# Substitutions in a nanobody modelled against a Galbibacter lipocalin

The surface covered by the binder, a nanobody, belonged to a lipocalin family protein from Galbibacter. It consisted mainly of β-strands and their adjoining loops, together with a helical stretch near the N terminus. All structures and binding outcomes described here were computed, and none was measured.

Target sequence: MKRFLFFSLLTLFITFTSCSNDDDGYTPYNQRLIGQWFLTGVTQNGMLTAPDECTSQTYLNFVNLEDVITQSYGKDMNDVCNSTAAEAFKYAVSENLQLVLFDDEEAFNIFDIIDLTGNELTIEDSGNGIQLVFQK

Starting nanobody: QVQLVESGGGLVQPGGSLRLSCAASGFTVSDRHMYWVRQAPGKGPEWLSHMEADDGSTKYTDSVKGRFTISRDNAKNTLYLQMNSLKPDDTAVYYCVAQGKGLLGRMYWGQGTQVTVSS

Backbone model:
């Protein structure tokens, strides 16, 4: 039941992209995203700040047209740099320019793509409105 | 395993109130950023409110500000959404969402509970 609801929501977003003409798992955004992107900026309350040397190791690695690996870095309460495990997701880009990361454990993240150039990606976390700037 | 189970939805008349509950297991609700999200038929998800992990500070989208209140009970490991002054436009499936640590932290979604506001 729970997995079918998540798949229904995800299918609704992805299916509209896939059914709306030439967009499928190989959209122009998927091809442009390929590569490893490191965090270079975090925008809160309209102010862009550079991450510290630990947090700047945070990355998105779009390894191909459908798979992405992520890893978050940050300092713990003892000022020691730690990371999550590297996590693998499938990804898709919707017709509304939402980057969706998803897996089979009913976890998925929705980001709005704000800007994408050849070397800079800006996304916004739909849940908290924080913008993340990445460069490759 | 992280699990979130929403309850408390139902049919209510305009102007009425409901309290939604989200029972969490596999983590402590005060350790994660927690969200309420709704999705009306044929629309994308609308992020309504969230509560910060540490200090419990809250934010609301304009459409529900002043009418909805997010809260938590750490002893019961449960998140709540108190919904007052309900309108037909509030009709949707309501989801509880938990986010893990890190700027790219995994977001886990519950199965949702239906709220229908009809005269």

Residues were numbered sequentially along each chain, without an antibody numbering scheme. Each step modified the baseline, meaning the best design up to that point, and was compared with it. All substitutions were in the binder.

## 1. V29I, E52D and G102Y

Binder Val29 (CDR1) and Glu52 (CDR2) had no stable target contacts, and Gly102 (CDR3) only grazed target Ser72. The variant outperformed the starting design in silico and became the baseline. Ile29 and Asp52 made no lasting contact either, whereas Tyr102 lay against target Ser72, Tyr73, Gly74, Ser83 and Thr84. Binder Gln99 also gained a hydrogen bond to target Asp125. The added aromatic surface was a plausible cause, although the three substitutions were not separated.

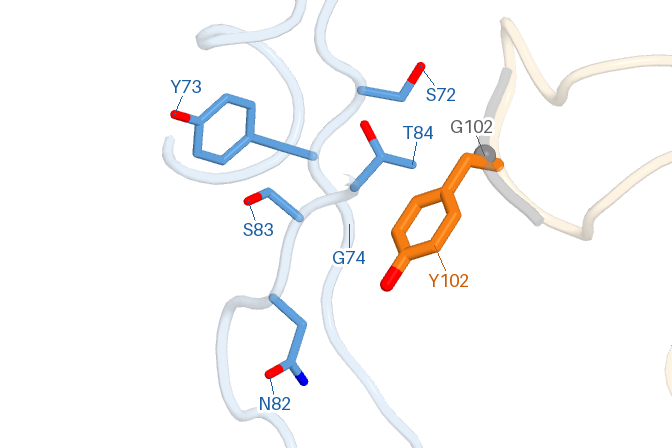
G102Y beside target Ser72, Tyr73, Gly74, Ser83 and Thr84, with the old side chain gray, the new one orange and target residues blue. In every panel, a dashed line is a polar contact in that particular model; the text follows the consensus of the predictions, so the two can differ.

## 2. K101N

Lys101 in CDR3 had no persistent contact with the target. With asparagine there, the design underperformed by a wide margin in silico. Asn101 was likewise unengaged, while binder Pro45 lost its packing on target Phe13 and binder Gln99 its bond to target Asp125. Local contacts did not explain so large a decline.

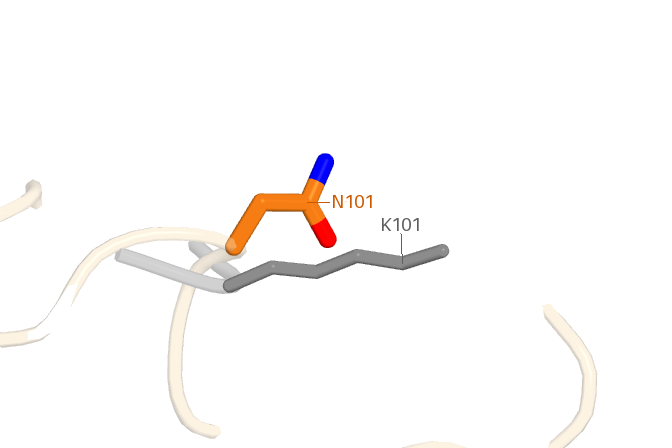
K101N, with no target residue near enough to be drawn.

## 3. Y35R

Tyr35 in CDR1 rested on target Gly127. The arginine variant outperformed the baseline in silico and was carried forward. Arg35 kept that contact and formed a salt bridge with target Asp125, which lost its hydrogen bond to binder Gln99. Binder His50 also came against target Gly127 and Asn128. Pairing the carboxylate with a long, positively charged side chain probably accounted for the gain.

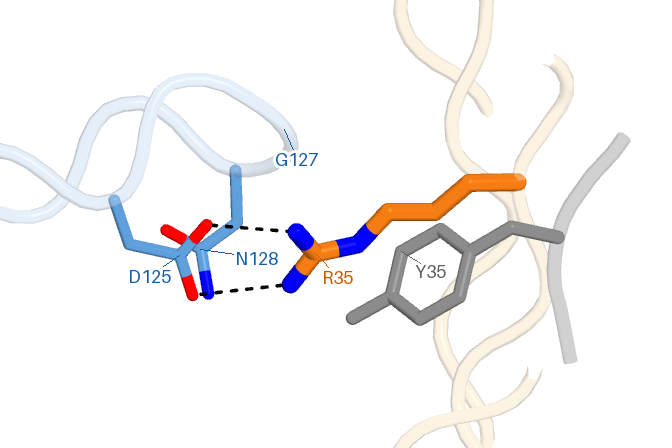
Y35R with target Asp125, Gly127 and Asn128.

## 4. Y102T, G105W and R106K

In CDR3, Tyr102 covered the target patch around Ser72, the Gly105 backbone hydrogen-bonded to target Asn109, and Arg106 packed on target Phe89 and formed salt bridges with target Glu87 and Asp103. In silico, the variant underperformed severely. No reliable binding pose emerged. Tryptophan may have crowded the space occupied by glycine, but the other substitutions could also have been responsible.

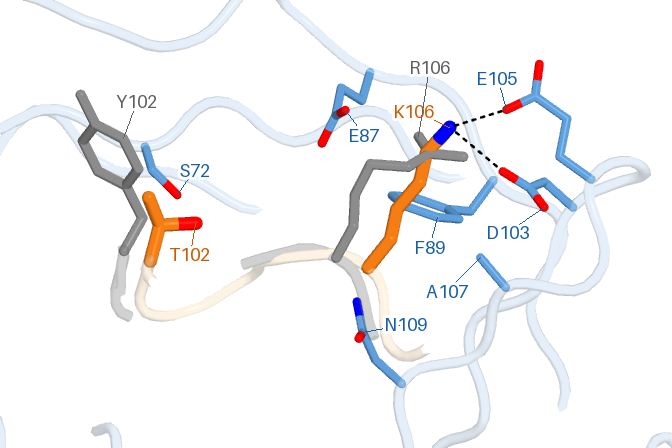
R106K and Y102T near target Ser72, Glu87, Phe89, Asp103 and Glu105.

## 5. R35S

Binder Arg35 paired with target Asp125 and touched Gly127. Serine underperformed arginine in silico. Short and uncharged, it held neither contact, which supported the inference that the salt bridge was useful.

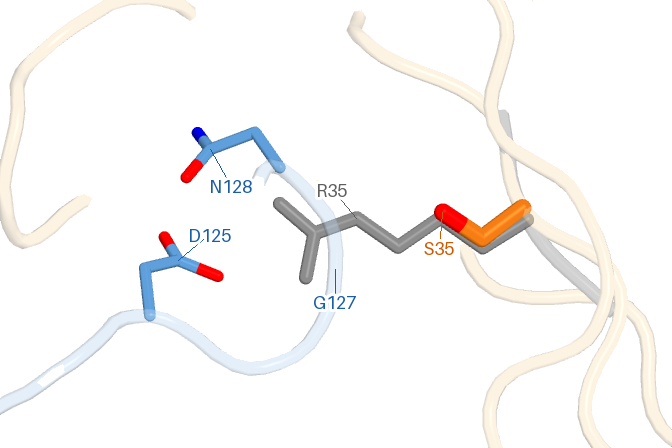
R35S with target Asp125, Gly127 and Asn128.

## 6. L103M, R106Y and M107L

Binder Leu103 touched target Leu132, Arg106 engaged the acidic pair Glu87 and Asp103, and Met107 made backbone hydrogen bonds to target Phe108 and Asn109. Together, the substitutions greatly underperformed the baseline in silico. The complex could not be modelled with confidence. Tyrosine lacked the charge needed for the salt bridges, one possible cause among the three changes.

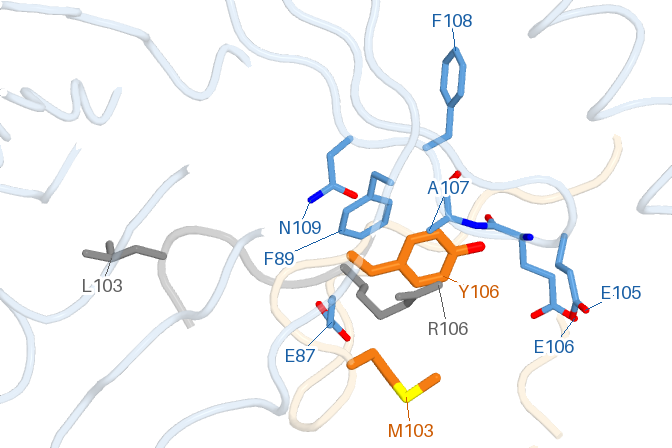
R106Y and L103M, laid onto the baseline pose, near target Glu87, Phe89, Glu105 and Asn109.

## 7. R35L, L103W and G105L

The original binder residues contacted target Asp125, Leu132 and Asn109, respectively. This combination underperformed heavily in silico. Its placement on the target was uncertain. Removing a charge pair and enlarging two CDR3 residues could each have contributed.

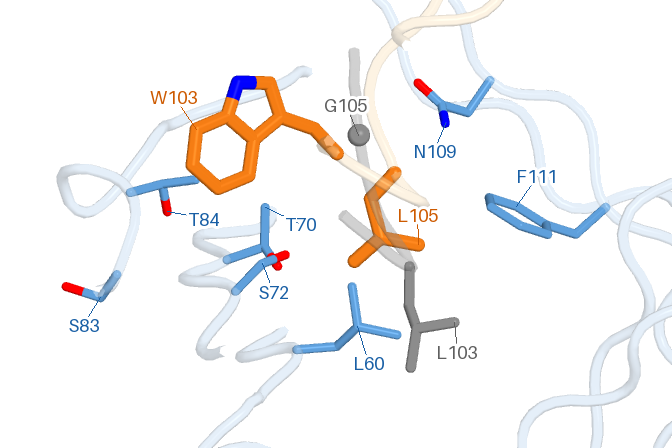
G105L and L103W near target Leu60, Thr70, Ser72, Asn109 and Phe111.

## 8. Y102G, L103P and M107A

Binder Tyr102 lay on the target's Ser72 patch and Leu103 on target Leu132, while Met107 both packed on target Asn109 and bonded through its backbone. The resulting design underperformed in silico. Gly102 only brushed Ser72, and Ala107 retained the backbone bonds without the packing. Pro103 reached target Leu39 and Thr58 as well as Leu132, which apparently did not offset the surface lost on either side.

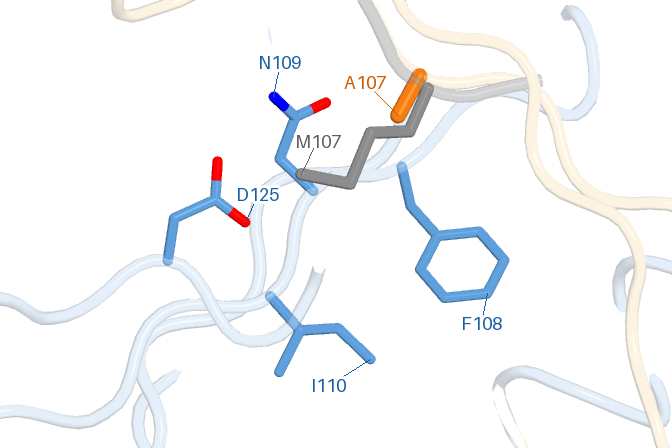
M107A with target Phe108, Asn109, Ile110 and Asp125.

## 9. R35S, Y102H and G105F

These substitutions replaced the binder's partners for target Asp125, the Ser72 patch and Asn109. The baseline far outperformed the variant in silico. No dependable pose was obtained. Because R35S alone had cost less and preserved a pose, the CDR3 substitutions probably added to the damage.

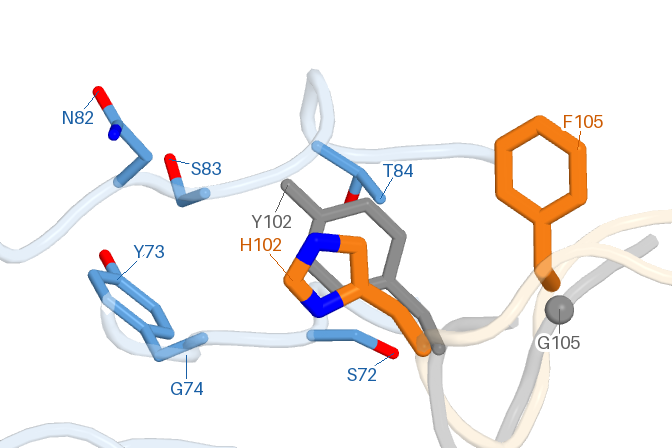
Y102H and G105F near target Ser72, Tyr73, Gly74, Ser83 and Thr84.

## 10. M107L

Binder Met107 packed on target Asn109, with backbone hydrogen bonds to it and to Phe108. Leucine at this position underperformed in silico. It packed on both target residues but lost the hydrogen bonds. Since alanine had preserved them in step 8, the branched side chain may have displaced the backbone.

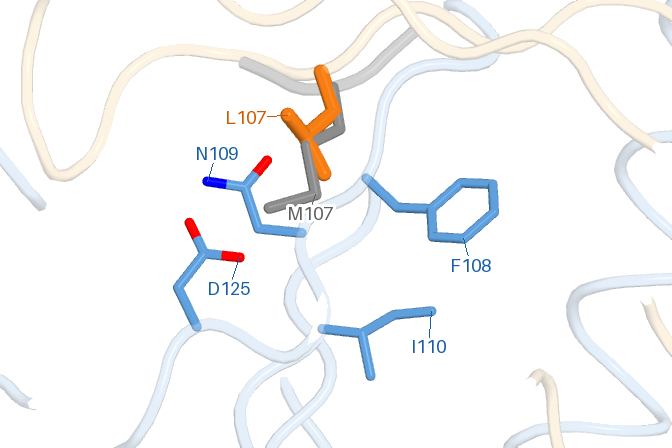
M107L with target Phe108, Asn109, Ile110 and Asp125.

## 11. L104F

Leu104 in CDR3 sat among target Thr58, Leu60, Phe111 and Phe134, its backbone bonded to target Ser72 and Asn109. The phenylalanine variant markedly underperformed in silico. The ring kept the packing and also reached target Ile123, but binder residues 104 and 105 both lost their backbone bonds to Asn109. The pocket seemed to admit a larger residue only at the expense of the loop's alignment.

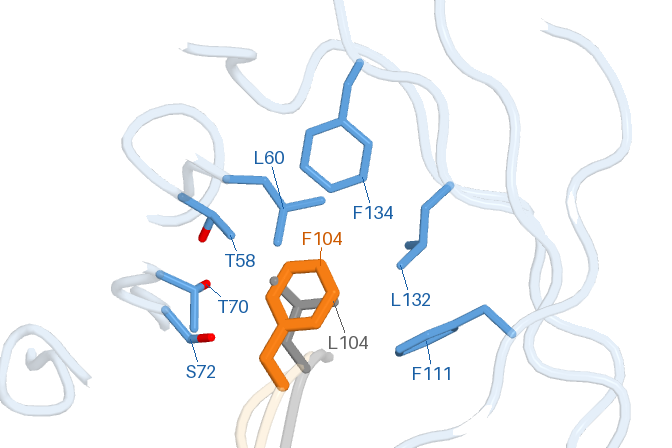
L104F among target Thr58, Leu60, Ser72, Phe111 and Phe134.

## 12. Y102F, L104G and Y108F

Binder Tyr102 covered the Ser72 patch, Leu104 filled the hydrophobic pocket, and Tyr108 in CDR3 skimmed target Glu106. In silico, the triple variant underperformed by a large margin. It had no trustworthy pose. Emptying the pocket was a likely cause, as the other substitutions each removed only a hydroxyl group.

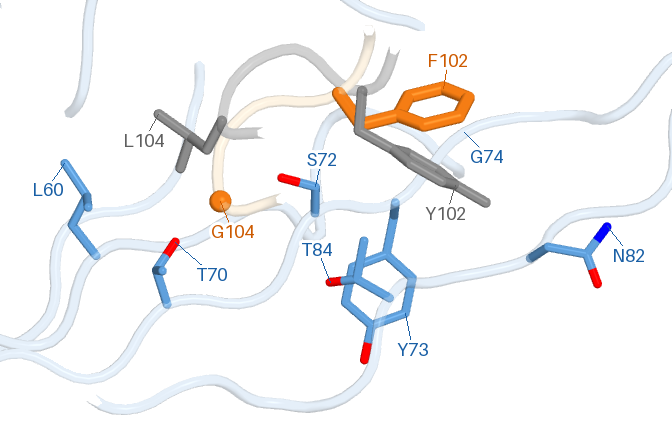
L104G and Y102F near target Leu60, Thr70, Ser72, Tyr73 and Thr84.

## 13. L104G

Here Leu104, the binder's contact with target Thr58, Leu60, Phe111 and Phe134, was replaced alone. The design strongly underperformed in silico. Gly104 kept only a backbone bond to target Asn109, and binder Leu103 took over the bond to Ser72. Together with step 11, this suggested that the pocket needed filling and that leucine was close to the appropriate size.

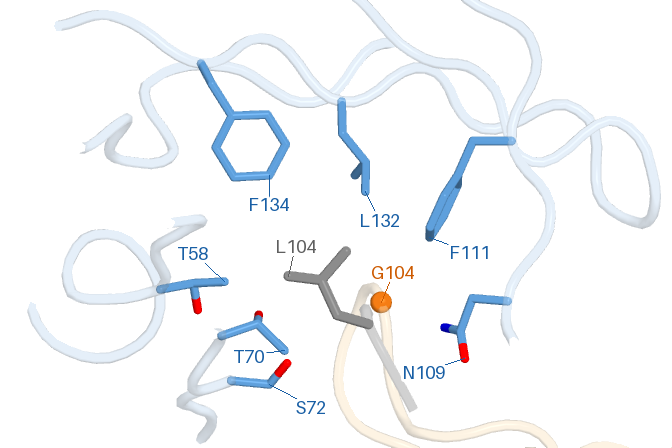
L104G with target Thr58, Ser72, Asn109, Phe111 and Phe134.

## 14. K59S, G105I and Y108W

Binder Lys59 (CDR2) hydrogen-bonded to the backbone of target Asn128, Gly105 bonded to target Asn109, and Tyr108 lightly touched target Glu106. The variant underperformed sharply in silico. The models gave no convincing pose, as with every earlier bulky residue at position 105, although each had been accompanied by other changes.

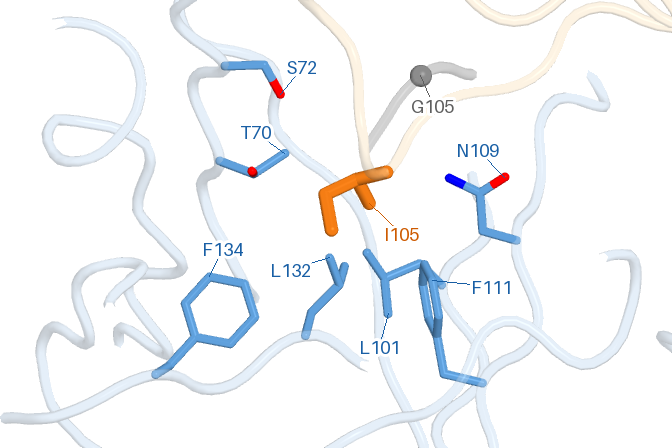
G105I near target Thr70, Ser72, Asn109, Phe111 and Phe134.

## 15. L103G

Binder Leu103 packed only on target Leu132. With glycine in its place, the design underperformed drastically in silico. No pose could be assigned reliably, which one lost contact hardly explained. Proline had allowed a pose in step 8, so glycine may have left the loop too flexible.

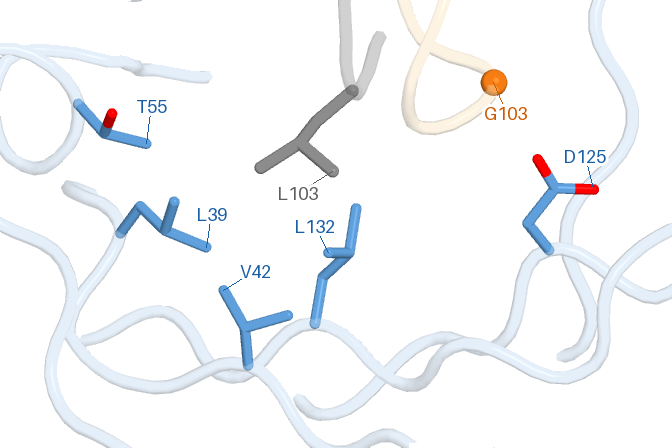
L103G, laid onto the baseline pose, near target Leu39, Val42 and Leu132.

## 16. R35K, L103A and G105T

Binder Arg35 contacted target Asp125 and Gly127, Leu103 touched Leu132, and Gly105 bonded to Asn109. The combination underperformed the baseline in silico. Lys35 kept the salt bridge but not the Gly127 contact, Ala103 still reached Leu132, and Thr105 retained the backbone bond. Binder Tyr102, however, lost target Ser72, Tyr73 and Thr84 while gaining Gly74, suggesting a loop shift that could not be traced to one substitution.

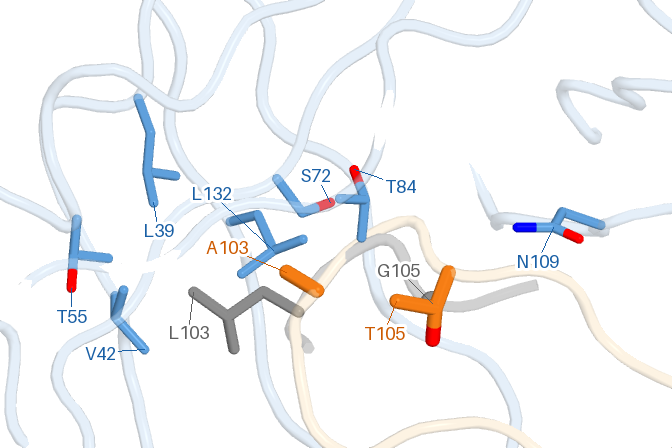
L103A and G105T near target Leu39, Val42, Ser72, Asn109 and Leu132.

## 17. Q99N

Gln99 in CDR3 had only marginal contact with target Asp125. The shorter asparagine underperformed in silico. Its own contact was equally faint, but binder framework residues Gln39 and Trp109 lost their packing on target Leu12 and Leu9, respectively. Any effect was probably indirect.

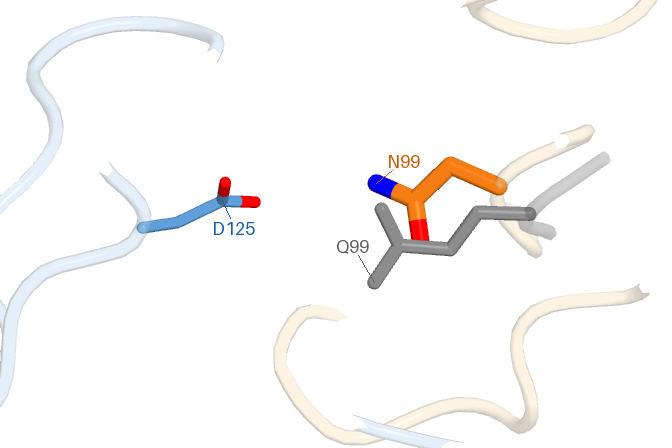
Q99N with target Asp125.

## 18. Y108S

Binder Tyr108 made glancing contact with target Glu106. The serine variant outperformed the baseline in silico and replaced it. Ser108 engaged Glu106 no more closely. Binder Tyr102 regained target Gly74, while a few contacts lapsed, including the packing of binder Arg106 on target Glu87. These changes offered no clear explanation for the improvement.

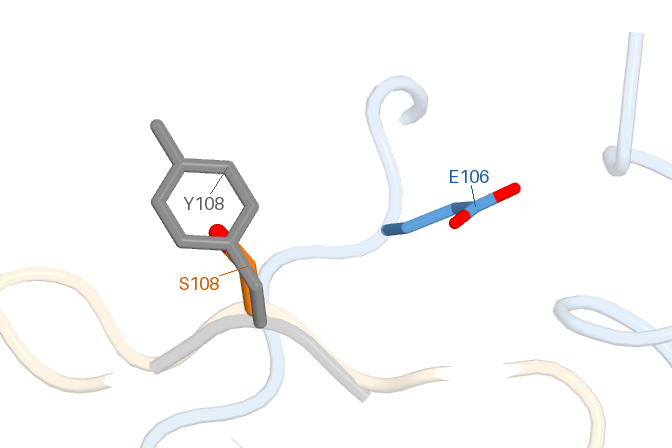
Y108S with target Glu106.

## The final design

The best design overall carried V29I, Y35R, E52D, G102Y and Y108S. It far outperformed the starting nanobody in silico, and its interface was predicted with confidence.

Final nanobody: QVQLVESGGGLVQPGGSLRLSCAASGFTISDRHMRWVRQAPGKGPEWLSHMDADDGSTKYTDSVKGRFTISRDNAKNTLYLQMNSLKPDDTAVYYCVAQGKYLLGRMSWGQGTQVTVSS

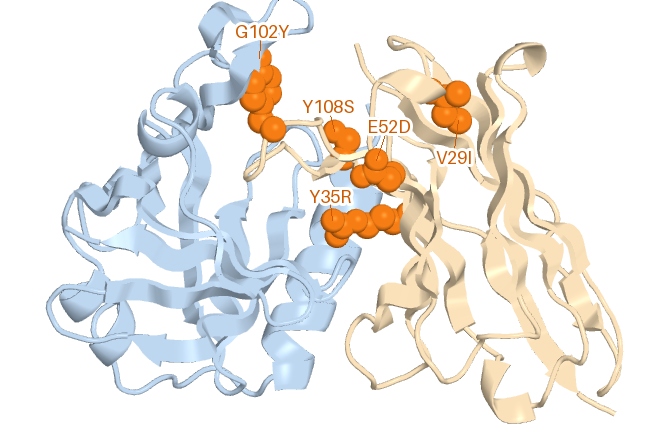
The final complex, with the target pale blue, the binder pale orange and side chains that differ from the start shown as orange spheres.

## What the predictions favored on this target

CDR3 carried most of the modelled interface. The predictions favored leucine at binder position 104, in the pocket formed by target Thr58, Leu60, Phe111 and Phe134; both glycine and phenylalanine were very costly there. They also favored Met107, whose backbone bonded to target Phe108 and Asn109, and a side chain at 103 against target Leu132, where leucine did best. Gly105 and the broad contact of Tyr102 around target Ser72 appeared valuable, though neither was tested alone.

Positive charge suited the acidic parts of the site. Binder Arg35 paired with target Asp125 and outperformed both tyrosine and serine in silico. Binder Arg106, replaced only in combinations, paired with target Asp103 and Glu105 in the final model. At binder position 108, serine was preferred to tyrosine.

The predictions argued against bulky residues at binder position 105, glycine at 103 or 104, and changes that disturbed the backbone bonds to target Asn109. They also favored keeping binder Gln99 and Lys101 over asparagine, showing that residues with little direct contact were not necessarily free to change.